Client: I have a nanobody designed against a DUF5678 domain-containing protein from the Parcubacteria group. How does it sit?

The target sequence is: MSEKFIGKNIKLSLEFDRYLSKHPDTFKKIPKGACVVITVKGDDAFNRQSKILVDKTRTKTRKCIEARKEGSRWILQPSAV

The starting design is: QVQLQESGGGLVQAGGSLRLSCAAAGRTDSLEFMGWFRQAPGKEREFVGTMILPDGETYYADSVKGRFIISRDNAKNTVYLQMNSLKPEDTAVYYCAAQNYIIRKGRGLFYWGQGTQVTVSS

Modelled complex:
């Protein structure tokens, strides 16, 4: 994986954590123990690598959610992987 | 949950070396990254480097490449930061950070240690 991908993934994951702390109603909708995949609208290369990273890390079958950044907003939706 | 404990900080002369340790305890089987950030007074916390835990690959900020080395003890979920050729501008509180791909018990994706001070004198 490239340095550019790793840096962006870390930055976005920190942004998502901050978003959840400010939006407790959204946080409540995430099932406990859910796998989270960070993605960005319009950045297919990043999104592909993000999914590969989570898949490499998984040790159990889990239902995942996609946390997609769209501009300044975060959209949560089911993920295939 | 994951608990992180840093150790190894201190005072060192420019050109010297220090090794920081970060021990992870708790539910560590779902961590994606373990790595290091630092924060100097009056500055934003900045990325230093990380290890991708599934395969052990490491990545560094440009400012520390070639001088800092991240390694791990596979038996104990401990990562190290070997800091060589230290400069006064490396002075900061160093934080261990771990990223988890699983959200548990109202926690986000990142866990942080309490930080350890590194001071590099000229």

Consultant: The binder's CDR3 pairs its backbone with target Gly33, Ala34 and Val36. Its Phe33, Phe37, Phe47 and Phe110 cover the target helix bearing Ile6, Ile10 and Leu14, while CDR2 reaches the target's N-terminus and Lys56. Numbering is sequential along each chain. All structures and outcomes here are computed rather than measured.

Client: What happens on changing binder isoleucine 52 to leucine?

Consultant: It gives a large predicted gain and becomes the running best. This CDR2 side chain leaves target Ile6 for Leu53, Lys56 and Thr57. Leucine branches farther from the backbone, which may help it fit against that helix.

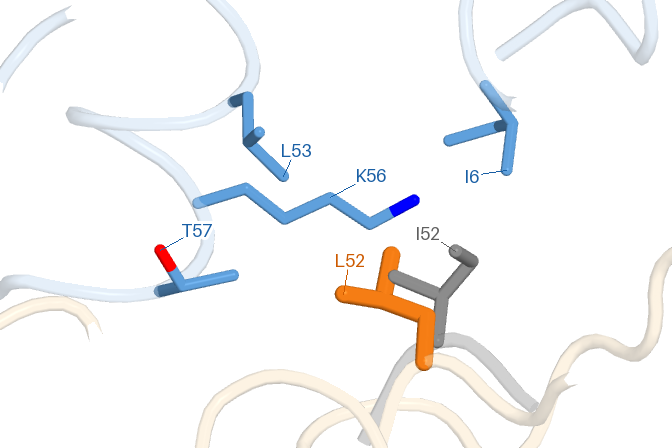
Isoleucine 52 to leucine, with the old side chain gray, the new one orange, and target Ile6, Leu53, Lys56 and Thr57 blue. Each close-up shows one of several predicted models, with close polar atoms joined by dashes; the discussion ignores those that don't recur across predictions.

Client: And phenylalanine 33 to glycine, in CDR1?

Consultant: That is expected to reduce affinity. The ring rests against target Ile6 and Leu53, whereas glycine makes no lasting contact, probably leaving those hydrophobic residues less covered.

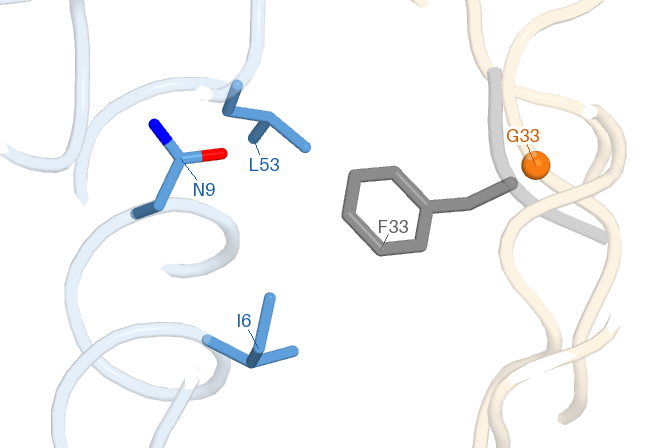
Phenylalanine 33 to glycine, with target Ile6, Asn9 and Leu53.

Client: What about glycine 108 to tyrosine, in CDR3?

Consultant: A predicted loss. Glycine grazes target Asp17 and Phe27, and tyrosine only grazes Asp17. Binder Phe110 loses its backbone hydrogen bond to Asp17, so the bulk may disturb the loop.

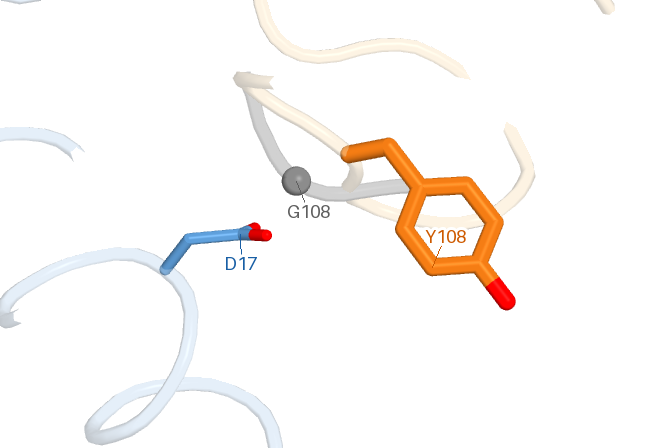
Glycine 108 to tyrosine, with target Asp17.

Client: Tyrosine 101 to phenylalanine, in the same loop?

Consultant: Predicted affinity is about the same, so tyrosine stays. The ring trades target Cys35 and Arg58 for Leu53 and Thr57, keeping the backbone hydrogen bond with Val36. The hydroxyl seems dispensable in this design.

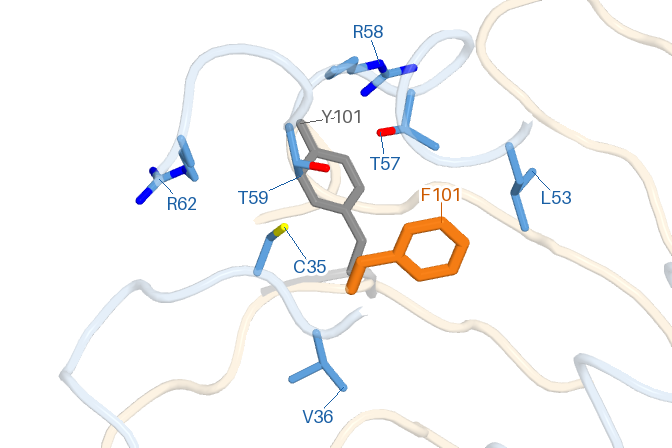
Tyrosine 101 to phenylalanine, with target Cys35, Val36, Leu53, Thr57 and Arg58.

Client: How does tyrosine 59 to threonine fare, in CDR2?

Consultant: It is expected to reduce affinity sharply. Tyrosine lies across target Met1, Glu3 and Ile6. Threonine retains only Glu3 and is probably too short to span that surface.

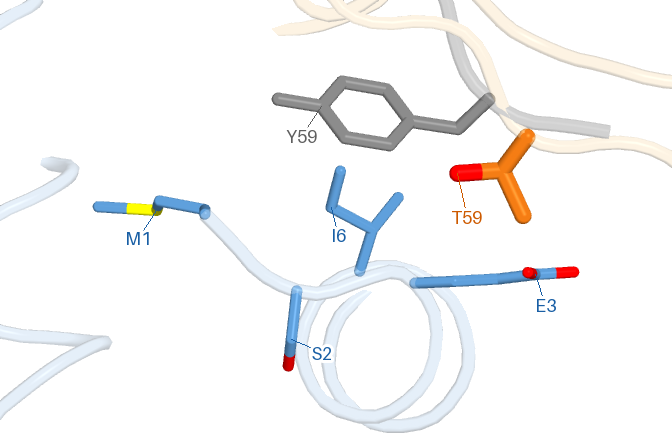
Tyrosine 59 to threonine, with target Met1, Glu3 and Ile6.

Client: And nearby, aspartate 55 to tryptophan?

Consultant: This variant shows a predicted loss. Tryptophan lies against target Lys56 and Thr57 but gives up aspartate's salt bridge to Lys56. The charge pair appears more valuable than the added surface.

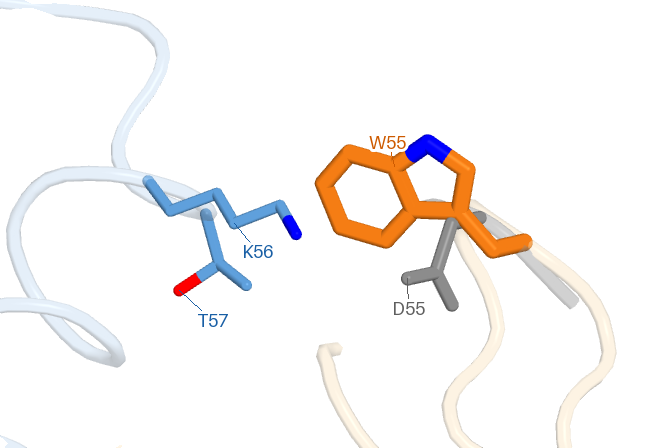
Aspartate 55 to tryptophan, with target Lys56 and Thr57.

Client: What does leucine 52 to valine do?

Consultant: It is expected to reduce affinity, so leucine stays. Valine leaves target Leu53, Lys56 and Thr57 for Ile6, where isoleucine sits in the starting design. Both branch close to the backbone, suggesting that shape matters beyond hydrophobicity.

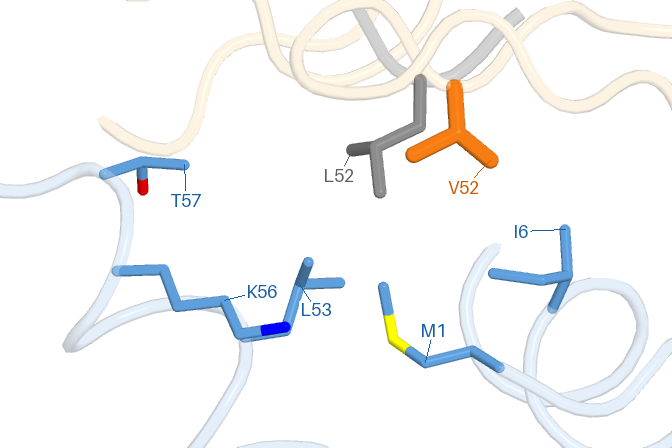
Leucine 52 to valine, with target Ile6, Leu53, Lys56 and Thr57.

Client: Isoleucine 102 to tryptophan, in CDR3?

Consultant: That brings a predicted loss. Contact moves from target Gly33 to Cys35, while binder Glu32 loses target Leu53 and binder Phe110 loses its hydrogen bond to target Asp17. The neutral mutation at binder position 101 shares those last losses, so the cause is unclear.

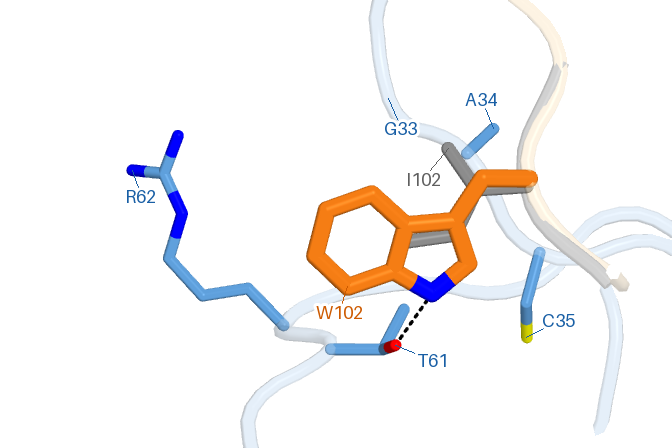
Isoleucine 102 to tryptophan, with target Gly33 and Cys35.

Client: What about tyrosine 59 to leucine?

Consultant: The mutation is expected to reduce affinity. Leucine holds target Glu3 and Ile6 but misses Met1. An aliphatic side chain apparently cannot replace the broad ring.

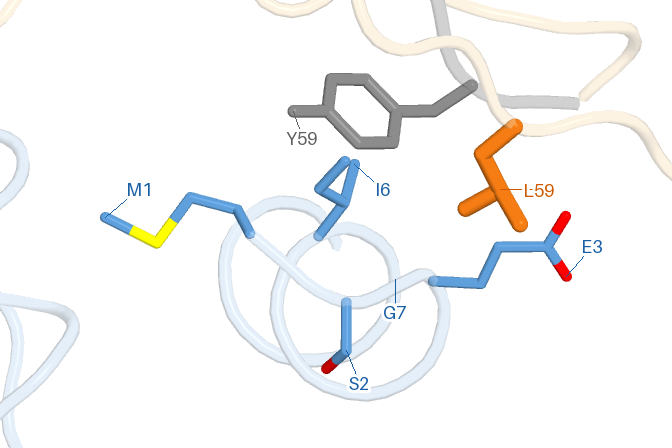
Tyrosine 59 to leucine, with target Met1, Glu3 and Ile6.

Client: And tyrosine 59 to tryptophan?

Consultant: Little change is predicted, and the running best keeps tyrosine. Tryptophan covers the same target Met1, Glu3 and Ile6, consistent with a preference for aromatics. Its added hydrogen bond to the Met1 backbone brings no net benefit.

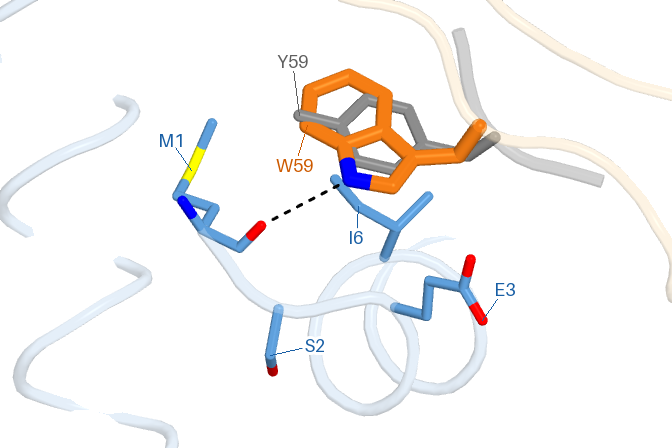
Tyrosine 59 to tryptophan, with target Met1, Glu3 and Ile6.

Client: How about isoleucine 103 to threonine, in CDR3?

Consultant: A loss is predicted. Isoleucine nestles among target Phe27, Ile30 and Val36, with backbone hydrogen bonds to Gly33 and Ala34. Threonine merely brushes Phe27 and Gly33, and its polar hydroxyl probably suits this hydrophobic patch poorly.

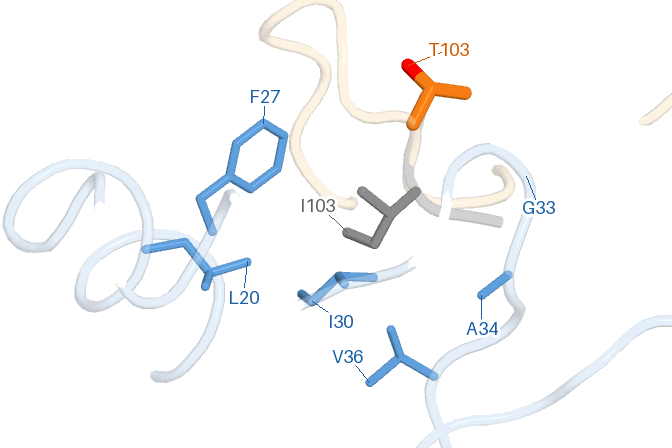
Isoleucine 103 to threonine, with target Phe27, Ile30, Gly33, Ala34 and Val36.

Client: Proline 54 to valine, in CDR2?

Consultant: This is expected to enhance affinity, and it joins Leu52 in the running best. Proline touches target Thr57, while valine also reaches Lys56, perhaps lying along the nonpolar part of the lysine.

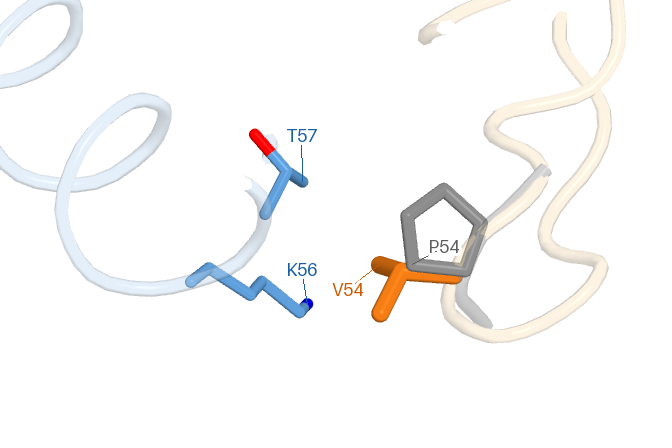
Proline 54 to valine, with target Lys56 and Thr57.

Client: What of glutamate 32 to aspartate, in CDR1?

Consultant: Predicted affinity holds level, so glutamate stays. Aspartate gives up contact with target Leu53 and touches Thr57 without the hydrogen bond. Both acids form a salt bridge with target Arg58, which may be what matters.

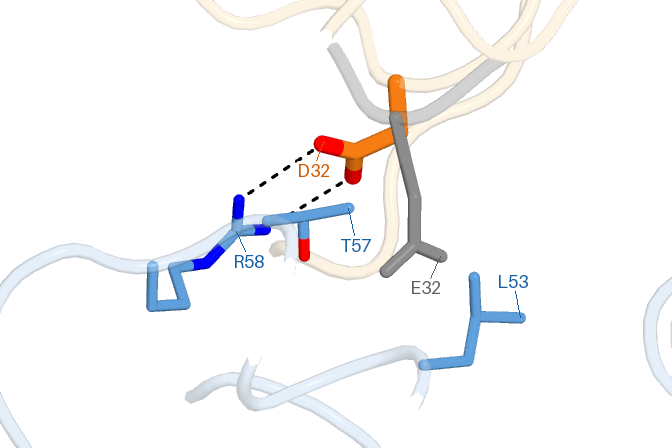
Glutamate 32 to aspartate, with target Leu53, Thr57 and Arg58.

Client: Arginine 107 to histidine, in CDR3?

Consultant: No real change is predicted, and arginine remains. Either residue only skims target Phe27, so this position seems to contribute little.

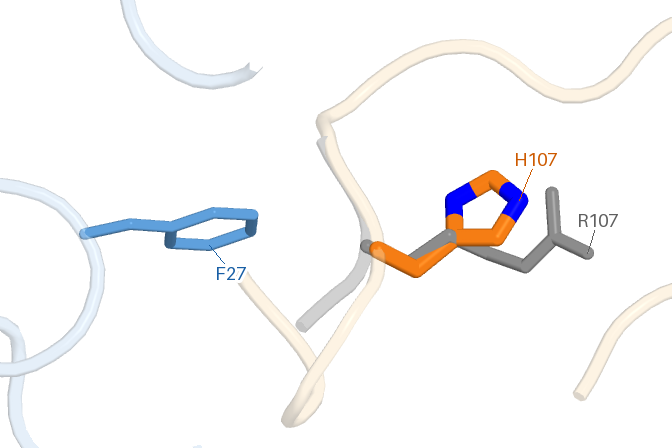
Arginine 107 to histidine, with target Phe27.

Client: And glutamine 99 to leucine, also in CDR3?

Consultant: A predicted gain, carried into the running best. Glutamine's hydrogen bond to target Ser13 disappears, and leucine makes only glancing contact with Ile10 and Ser13. However, binder Tyr101 now hydrogen-bonds to target Asn9 and Ser13, so the benefit may be indirect.

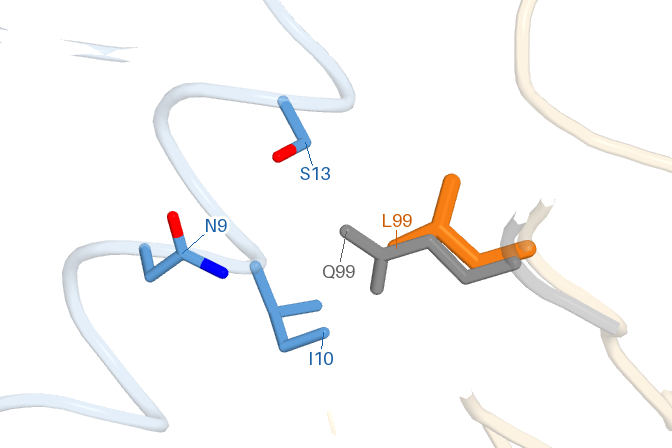
Glutamine 99 to leucine, with target Asn9, Ile10 and Ser13.

Client: What does glycine 108 to methionine do?

Consultant: It is expected to reduce affinity. Where glycine hardly meets the target, methionine contacts Ser13, Phe16, Asp17 and Val36, but binder Tyr101 loses its hold on Ser13. As with tyrosine at this position, bulk may unsettle neighboring interactions.

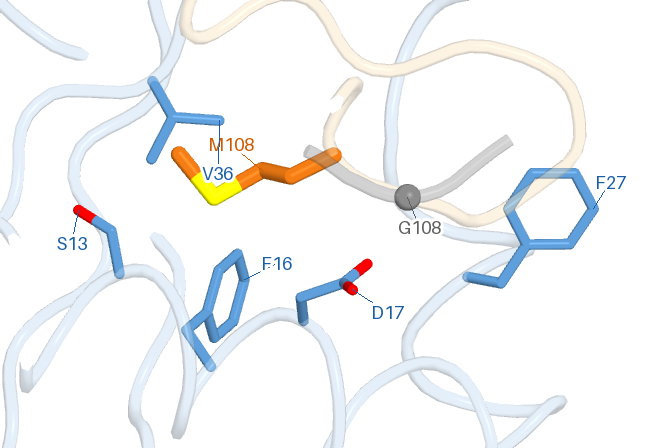
Glycine 108 to methionine, with target Ser13, Phe16, Asp17 and Val36.

Client: Tyrosine 59 to arginine?

Consultant: The result is a predicted loss. Arginine keeps target Glu3 and Ile6 and adds Gly7, but releases Met1 and Ser2 and forms no salt bridge with Glu3. Threonine and leucine also lose Met1, suggesting that covering it is part of the ring's value.

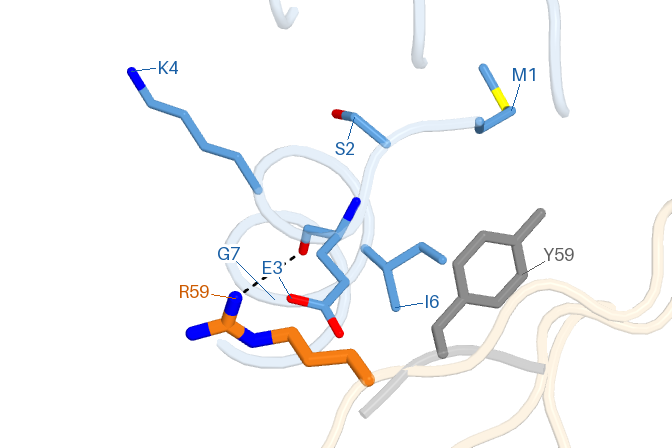
Tyrosine 59 to arginine, with target Met1, Ser2, Glu3, Ile6 and Gly7.

Client: And isoleucine 103 to proline?

Consultant: Affinity is predicted to stay about the same, so isoleucine remains. Proline loses target Phe27 and the backbone hydrogen bonds to Gly33 and Ala34, yet unlike threonine it stays against Ile30 and Val36. That nonpolar contact may be this position's main contribution.

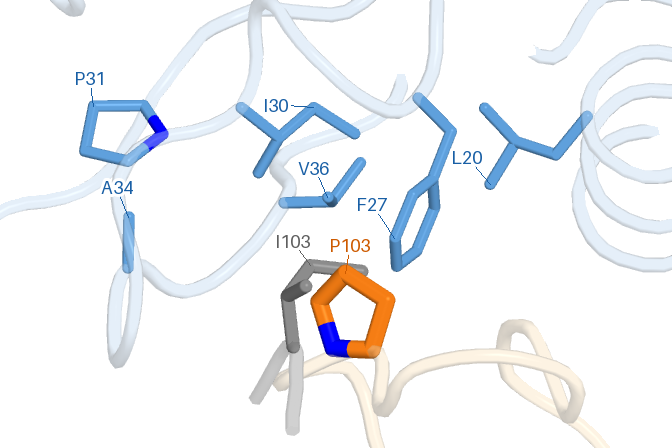
Isoleucine 103 to proline, with target Phe27, Ile30, Ala34 and Val36.

Client: Which design is best overall?

Consultant: The one combining isoleucine 52 to leucine, proline 54 to valine and glutamine 99 to leucine. It shows a large predicted gain over the start, with a confidently modelled interface.

Its sequence is: QVQLQESGGGLVQAGGSLRLSCAAAGRTDSLEFMGWFRQAPGKEREFVGTMLLVDGETYYADSVKGRFIISRDNAKNTVYLQMNSLKPEDTAVYYCAALNYIIRKGRGLFYWGQGTQVTVSS

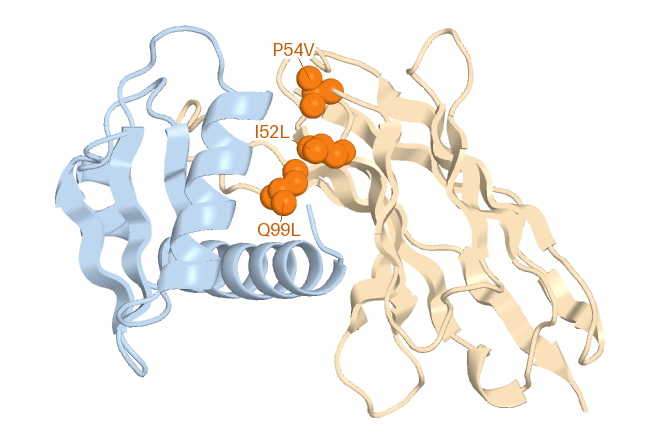
The final complex, with the target pale blue, the binder pale orange and the mutated side chains as orange spheres.

Client: So what does this target want from a binder?

Consultant: In CDR2, the predictions favor Leu52 and Val54 against the target helix bearing Leu53 and Lys56, with binder Asp55 pairing with that lysine. They favor an aromatic ring at binder position 59, across target Met1, Glu3 and Ile6. In CDR1, they support Phe33 over target Ile6 and Leu53, and accept either acid at position 32 beside target Arg58.

In CDR3, they favor leucine over glutamine at 99, with Tyr101 bonding to target Asn9, Ser13 and Val36, and a nonpolar residue at 103 against target Ile30 and Val36. They argue against isoleucine or valine at binder position 52, removing the rings at 33 or 59, tryptophan at 55 or 102, threonine at 103, and bulk at 108, even when it adds contacts.